Engineer: How does the starting design sit on its target, the YubB ferredoxin-like domain-containing protein from Gammaproteobacteria?

Target sequence: MDQESIVYGCIKDISPSALESERIRVNREAMLSLPHADEWPFLSQEMFSIPGVSAPFFNYQTEVMHFGASYKAVEYEWDQWIAQFESLLSKMYWVSATVHLETELSGTHTFTWEANGSFHKPGSGNMRVRCEWSHEGSLGI

Starting binder: SRRLKFFLGMAIAIVDNYIDENIDDVDEDDVDEIIEYALDVLSSRNRSFTDEDRREITDELRRAARRLLRRYRR

Modelled complex:
């Protein structure tokens, strides 16, 4: 039986410095280099909520980019998904990223990337990943 | 549809992040405010997100928000 996998999470950068438009510009360019969803890629522009400026509250931090997508059993190709996500992260400024993989049969797996130091700089490649597993994601019972 | 699955997934991600960052200040009484925030953020960032799309995902998003709040309760 083909089952859906749901992937969602966020990529976060630092926010308190002076208006550093370079970070936003570089991150947006990385997002815009992704293919569109009609090619059925693992990562598409359409799955990312790219920060805008016109929100009613500027409480929404422009340094947080949310994403989400549904797949057919992406857990069987997860190494490829992760590789593409890490390739994307390598082009961006960020402090941390979180990905939740919700599966029907094996629960929820949470992957967290943390920058070495204050933040990841495009091209630096220094990042750590942790994986946590939770049976609470066994919502498919 | 595929586009609604993207919108719902992104909305869930916004809700999840909001709850995680504000866990001490939110509870189940705030669900409608949380999902409205998430839908507003999604709308501001995705010109293709219509009022019809919003209506179509709201109930499922509300259910997801309740699930996420219960998961973060400790």
């Amino acid at each position: 039986m083909d089952q859906e996998s749901i992937v969602y999470g966020c990529i976060k950068d630092i926010s308190p410095s002076a208006l550093e438009s370079e970070r936003i510009r570089v991150n947006r360019e990385a997002m815009l280099s992704l293919p569109h969803a009609d090619e059925w890629p693992f990562l598409s522009q359409e799955m990312f909520s790219i920060p805008g400026v016109s929100a009613p509250f500027f409480n929404y931090q422009t340094e947080v980019m949310h994403f989400g997508a549904s797949y057919k059993a992406v857990e069987y190709e997860w190494d490829q998904w992760i590789a593409q996500f890490e390739s994307l992260l390598s082009k961006m400024y960020w402090v941390s990223a979180t990905v939740h993989l919700e599966t029907e049969l094996s629960g929820t797996h949470t992957f967290t990337w943390e920058a070495n130091g204050s933040f990841h700089k495009p091209g630096s490649g220094n990042m750590r990943v942790r994986c946590e597993w939770s049976h609470e994601g066994s919502l498919g019972i | 549809s595929r586009r609604l699955k993207f919108f719902l997934g992104m909305a869930i991600a916004i809700v999840d992040n909001y709850i995680d960052e504000n866990i001490d200040d939110v509870d189940e009484d705030d669900v409608d405010e949380i999902i409205e925030y998430a839908l507003d953020v999604l709308s501001s960032r995705n010109r293709s997100f219509t009022d019809e799309d919003r209506r179509e995902i709201t109930d499922e998003l509300r259910r997801a928000a309740r699930r996420l709040l219960r998961r973060y309760r400790r």

Analyst: This 74-residue minibinder lays its first helix against the target's strands. Binder Phe6 and Met10 pack around target Met47, and binder Ala13 against target Tyr8, Gly9 and His66. From the second helix, Arg45 hydrogen-bonds to the target backbone, while from the third, Arg71 reaches target Tyr8 and Glu102. Every structure and binding outcome here is computed, not measured. Each step alters the template, meaning the best binder so far.

Engineer: Would K5Y + D16H + E21D make the binder worse or better at binding?

Analyst: Worse, by prediction, so the template stays. These first-helix positions originally supply salt bridges to target Glu4 and Lys12 and a hydrogen bond to target His100. The variant has no reliable placement. Disrupting those polar pairings may be the cause, but no substitution can be singled out.

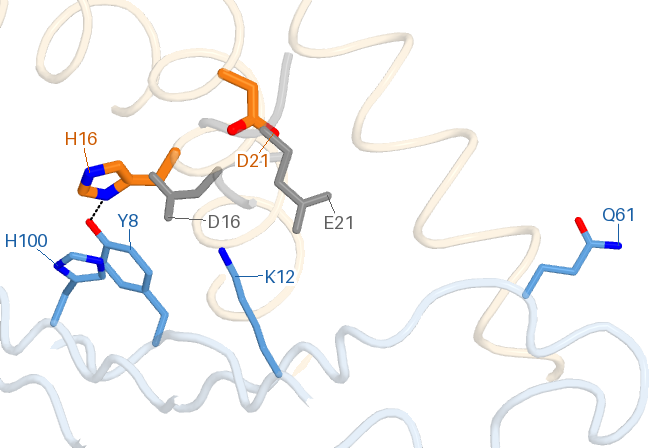
D16H and E21D near target Tyr8, Lys12 and His100, with old side chains gray, new ones orange and target residues blue. Each close-up shows one of several predicted models, with close polar atoms joined by dashes; the text follows the consensus of the predictions, so the two can differ.

Engineer: If L68I is made, does binding suffer?

Analyst: No, predicted binding improves, and this becomes the template. In the third helix, leucine grazes target Tyr8, and isoleucine also brushes Glu102. Binder Arg67 gains a salt bridge to target Glu102, and binder Ile12 meets target Ile6, so the branched side chain may help indirectly by settling its neighbors.

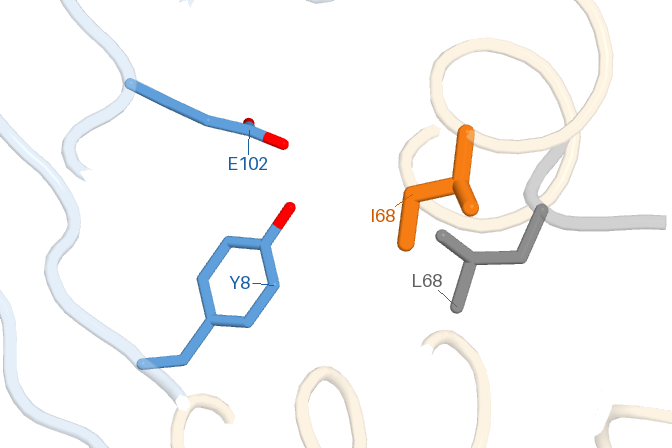
L68I beside target Tyr8 and Glu102.

Engineer: Is R71Y bad news for binding?

Analyst: Yes, very bad news in the prediction, and it is dropped. Binder Arg71 hydrogen-bonds to target Tyr8, pairs with Glu102 and lies against Thr108 and Ser134. Tyrosine cannot supply the positive charge, which may be why no dependable binding arrangement emerges.

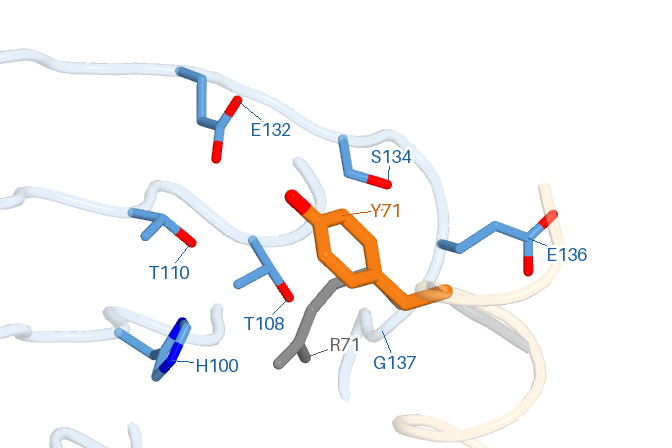
R71Y overlaid on the earlier pose, near target His100, Thr108 and Ser134.

Engineer: Would A13S weaken or strengthen binding?

Analyst: It is predicted to weaken it, so alanine stays. Its methyl group nestles against target Tyr8, Gly9 and His66. The serine variant's placement is uncertain, but burying a hydroxyl in that snug spot could be costly.

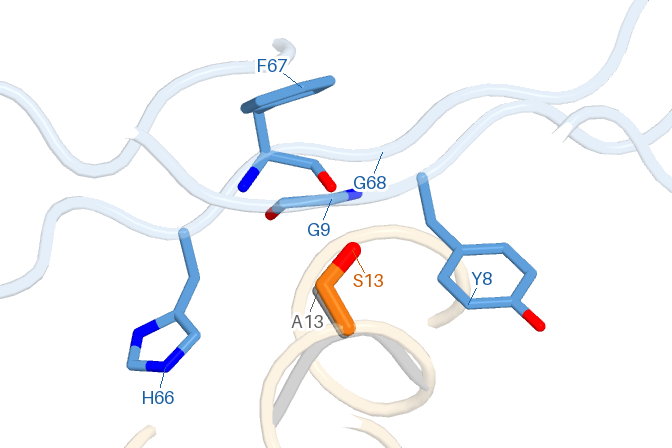
A13S overlaid on the earlier pose, near target Tyr8, Gly9 and His66.

Engineer: Does binding suffer with R67F?

Analyst: Yes, predicted binding suffers badly, and the template stands. Binder Arg67 pairs with target Glu102 and rests against the loop residues Gly137 and Leu139. Phenylalanine cannot keep that salt bridge, a plausible explanation, though its own contacts cannot be reliably modelled.

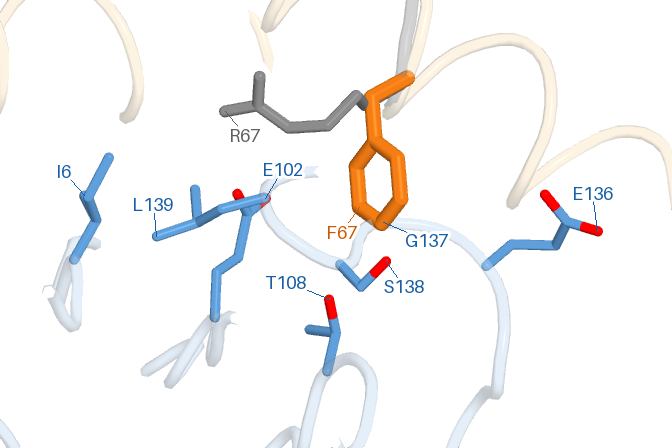
R67F overlaid on the earlier pose, near target Glu102, Gly137 and Leu139.

Engineer: Is N17H + D20K + N46D bad news?

Analyst: No, it is very good news for predicted binding, and all three carry forward. In the first helix, His17 packs against target Cys10 and Val64, which asparagine only skims, and Lys20 brushes target Thr98. The binder's loop position 46 loses a backbone hydrogen bond to target Ser54. The histidine ring may fill its space better, but the credit belongs to the combination.

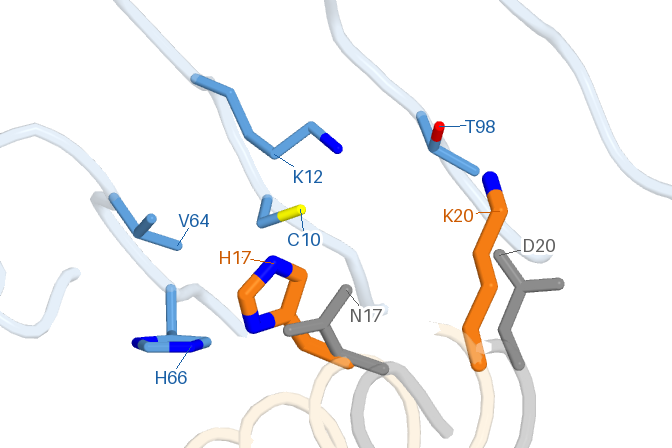
N17H and D20K near target Cys10, Lys12, Val64 and Thr98.

Engineer: Would M10I make binding worse or better?

Analyst: Better, as computed, giving a new template. Isoleucine keeps methionine's contacts with target Met47, Phe48 and Phe67, but not Ser49. A less flexible hydrophobic side chain may suit this greasy patch, although the contacts alone do not explain the gain.

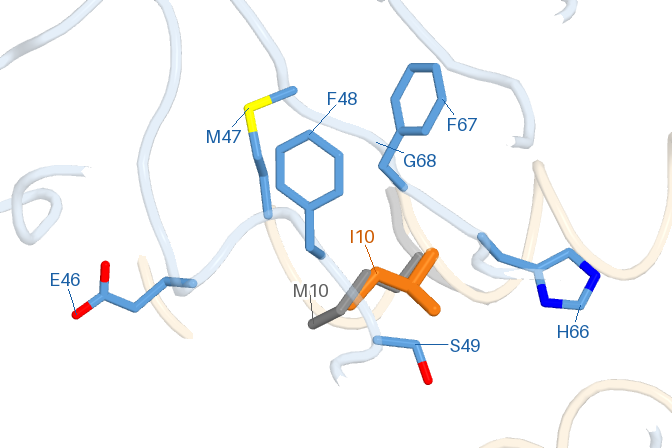
M10I beside target Met47, Phe48, Ser49 and Phe67.

Engineer: If R3V + F6V + R71E is made, does binding suffer?

Analyst: Yes, severely in the prediction, so none is kept. Binder Val3 finds target Tyr71, but Val6 loses target Ala37 and Ala69, and binder Glu71 holds none of arginine's partners. The binder also shifts. Both lost packing and a negative charge where target Glu102 had a positive partner could contribute.

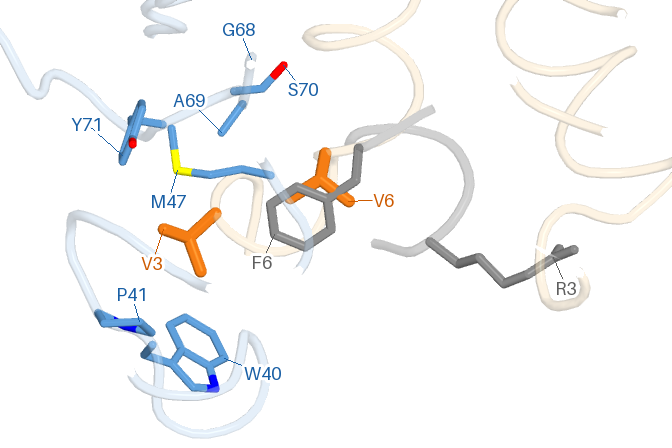
F6V and R3V near target Trp40, Met47, Ala69 and Tyr71.

Engineer: Is D24A bad news?

Analyst: No, neither good nor bad: predicted binding is about the same, and the template keeps aspartate. Neither side chain at this loop position makes lasting contact with the target.

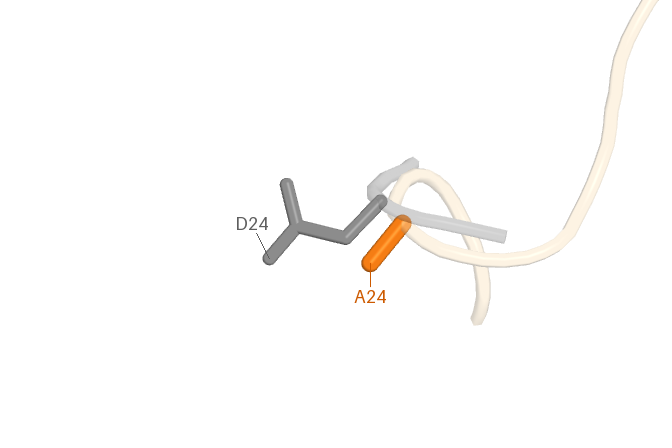
D24A, with no target residue close enough to draw.

Engineer: Would L4M + I14V + R67N hurt or help?

Analyst: It is expected to hurt, so the template stays. In the first helix, Met4 grazes target Ser70, and Val14 retains the contact with target His66. Binder Asn67 gives up the salt bridge to target Glu102 for a hydrogen bond to the backbone of Ser138, and the binder shifts. That trade may be unfavorable, but it is not isolated here.

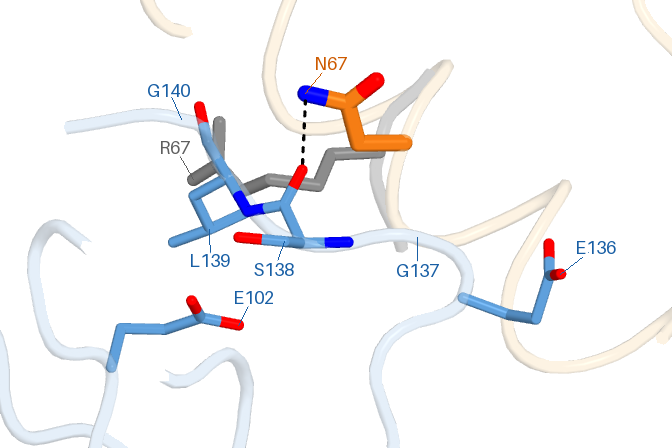
R67N near target Glu102, Gly137 and Ser138.

Engineer: Does binding suffer with D46Q?

Analyst: No, predicted binding holds roughly steady, and aspartate remains. In the template it now rests against target Ser54, whereas glutamine lightly touches Phe48, Ser49 and Ser54. This binder loop position seems not to need its charge.

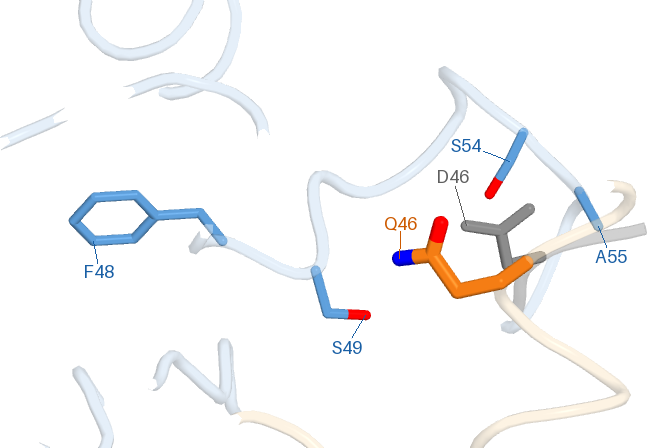
D46Q near target Phe48, Ser49 and Ser54.

Engineer: Is R45M bad news?

Analyst: Yes, the predicted loss is large, and it is rejected. Binder Arg45 hydrogen-bonds to target Ser49 and the backbone of Gln61. Methionine cannot donate those bonds, and it lies against target Met47, Phe48, Ser49, His66 and Phe67 with the binder docked differently. Arginine's polar contacts may help fix the orientation.

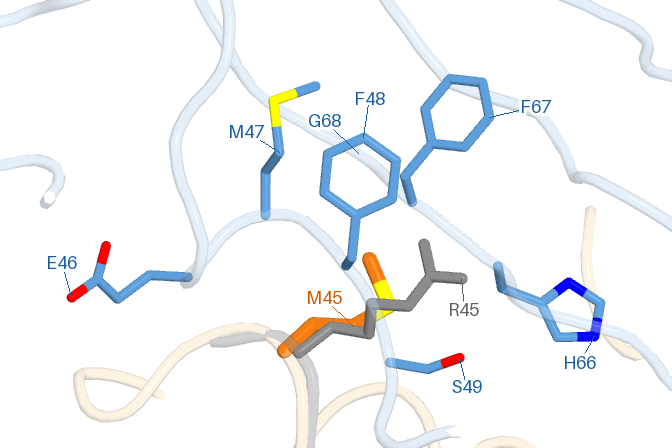
R45M with the old binder overlaid on the new pose, near target Met47, Phe48 and Phe67.

Engineer: Would R2H + S44A + R47I + E60N make binding worse or better?

Analyst: Much worse, by prediction, so all are discarded. Near the binder's start, Arg2 packs on target Ala37 and Trp40 and hydrogen-bonds to the Ala37 backbone, while histidine only skims Trp40. Binder loop position 47 loses target Ala55, position 44 remains marginal, and position 60 stays out of contact. The lost arginine contacts are plausible causes, though neither is isolated.

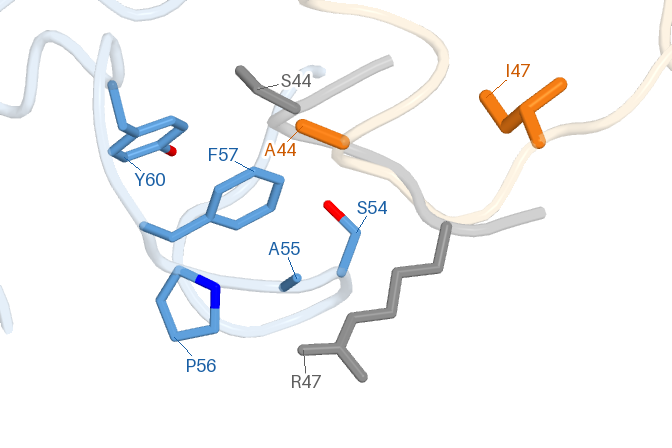
S44A and R47I near target Ser54, Ala55 and Tyr60.

Engineer: If F6V is made alone, does binding suffer?

Analyst: Yes, predicted binding falls sharply, and phenylalanine stays. Its ring spans target Ala37, Glu46, Met47 and Ala69, whereas valine reaches only Glu46 and Met47. This substitution is damaging without its earlier companions, probably because it leaves the pocket underfilled.

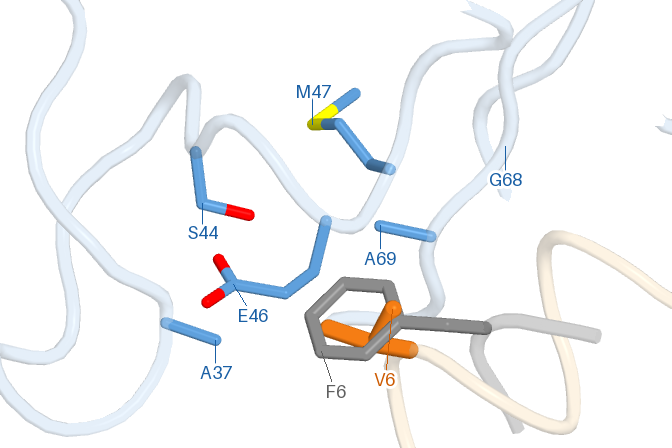
F6V among target Ala37, Glu46, Met47 and Ala69.

Engineer: Is R2L + R45E + R47P bad news?

Analyst: Yes, very bad for predicted binding, and the template stands. Binder Leu2 merely brushes target Ala37, and Pro47 loses target Ala55. Binder Glu45 still hydrogen-bonds to target Ser49 but cannot donate to the Gln61 backbone. That fits a need for a donor at 45, though the other changes could matter too.

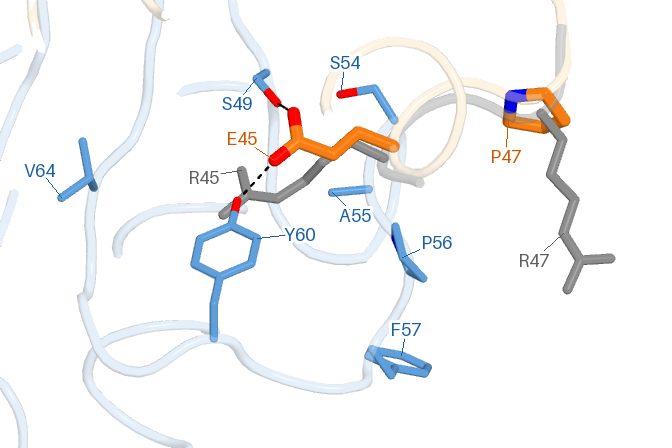
R45E and R47P near target Ser49, Ala55 and Tyr60.

Engineer: Would H17G + R71K + Y72Q weaken or strengthen binding?

Analyst: The prediction is far weaker binding, so none carries forward. Binder Gly17 abandons target Cys10 and Val64 and may loosen the helix. Binder Lys71 keeps the charge but loses target Tyr8 and Glu102, and Gln72 loses a faint contact with target His100. Charge alone apparently does not reproduce arginine's contacts, though the blame cannot be divided.

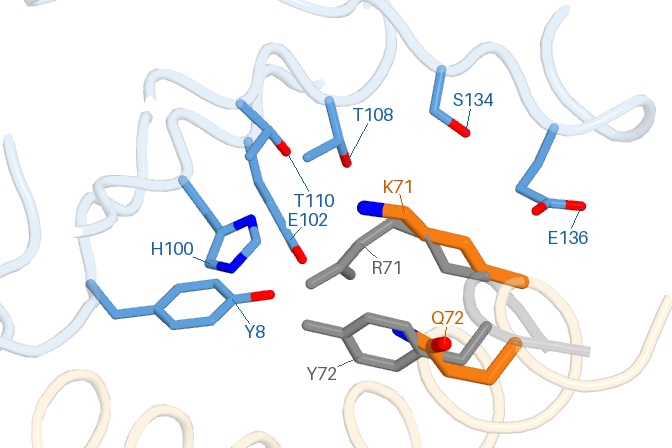
R71K and Y72Q near target Tyr8, His100, Glu102 and Thr108.

Engineer: Does binding suffer with F6L + H17N + R71P?

Analyst: Yes, heavily, as modelled, and the template is unchanged. The variant cannot be placed with any certainty. It removes the binder rings that meet target Met47 and Val64, along with the arginine paired with target Glu102. Proline may also disrupt the third helix.

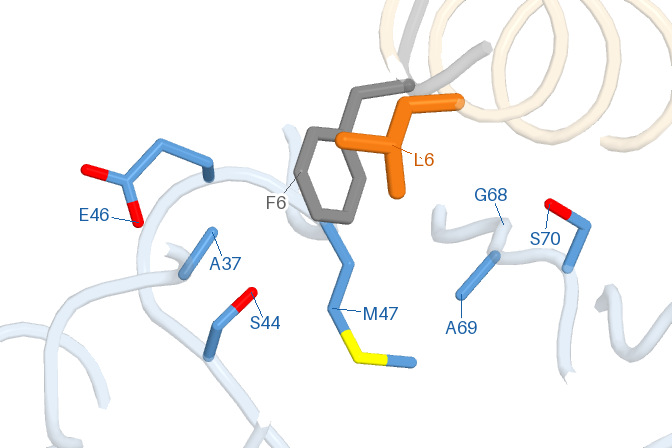
F6L near target Ala37, Glu46, Met47 and Ala69.

Engineer: Is R3K + K5R + L8K + E60D bad news?

Analyst: No, it is good news for predicted binding, and this becomes the template. Binder Arg5 packs on target Ser70 and hydrogen-bonds to its backbone, where lysine only grazes it. Binder Lys8 forms a salt bridge with target Glu4, replacing a leucine with no lasting contact. Binder Lys3 brushes target Glu46, and Asp60 makes no steady contact. The new polar pairings may explain the gain, even as binder Arg2 loses its hold on the target, but no substitution is isolated.

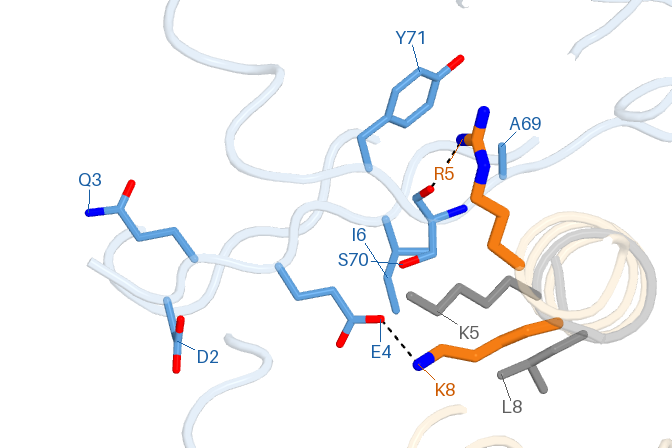
K5R and L8K near target Glu4, Ile6 and Ser70.

Engineer: Which design is best overall?

Analyst: This last template, predicted to bind far better than the start, with a confidently modelled interface. It carries R3K + K5R + L8K + M10I + N17H + D20K + N46D + E60D + L68I.

Final binder: SRKLRFFKGIAIAIVDHYIKENIDDVDEDDVDEIIEYALDVLSSRDRSFTDEDRREITDDLRRAARRILRRYRR

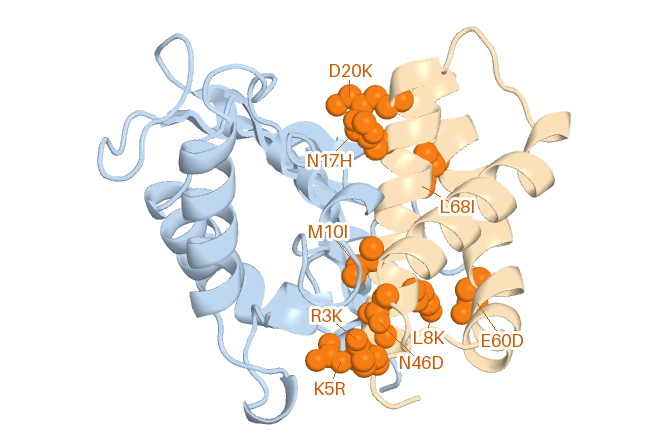
The final complex, with the target pale blue, the binder pale orange and side chains that differ from the start as orange spheres.

Engineer: What does this target want from a binder?

Analyst: The predictions favor a closely fitted first helix: a large aromatic at 6 between target Ala37, Met47 and Ala69, isoleucine at 10 against target Met47 and Phe67, and alanine at 13 beside target Tyr8 and His66. They favor arginine at binder 45 for hydrogen bonds to the target backbone, and at 67 and 71 for pairing with target Glu102, with isoleucine nearby at 68.

Binder Arg5, Lys8, Asp16, His17 and Glu21 provide polar pairings and packing along the target's strands, though their support comes only from combined substitutions. Positions 24 and 46 tolerate the single changes made there. The predictions argue against shrinking Phe6, adding a hydroxyl at 13, or trading the arginines at 45, 67 and 71 for hydrophobic or aromatic side chains.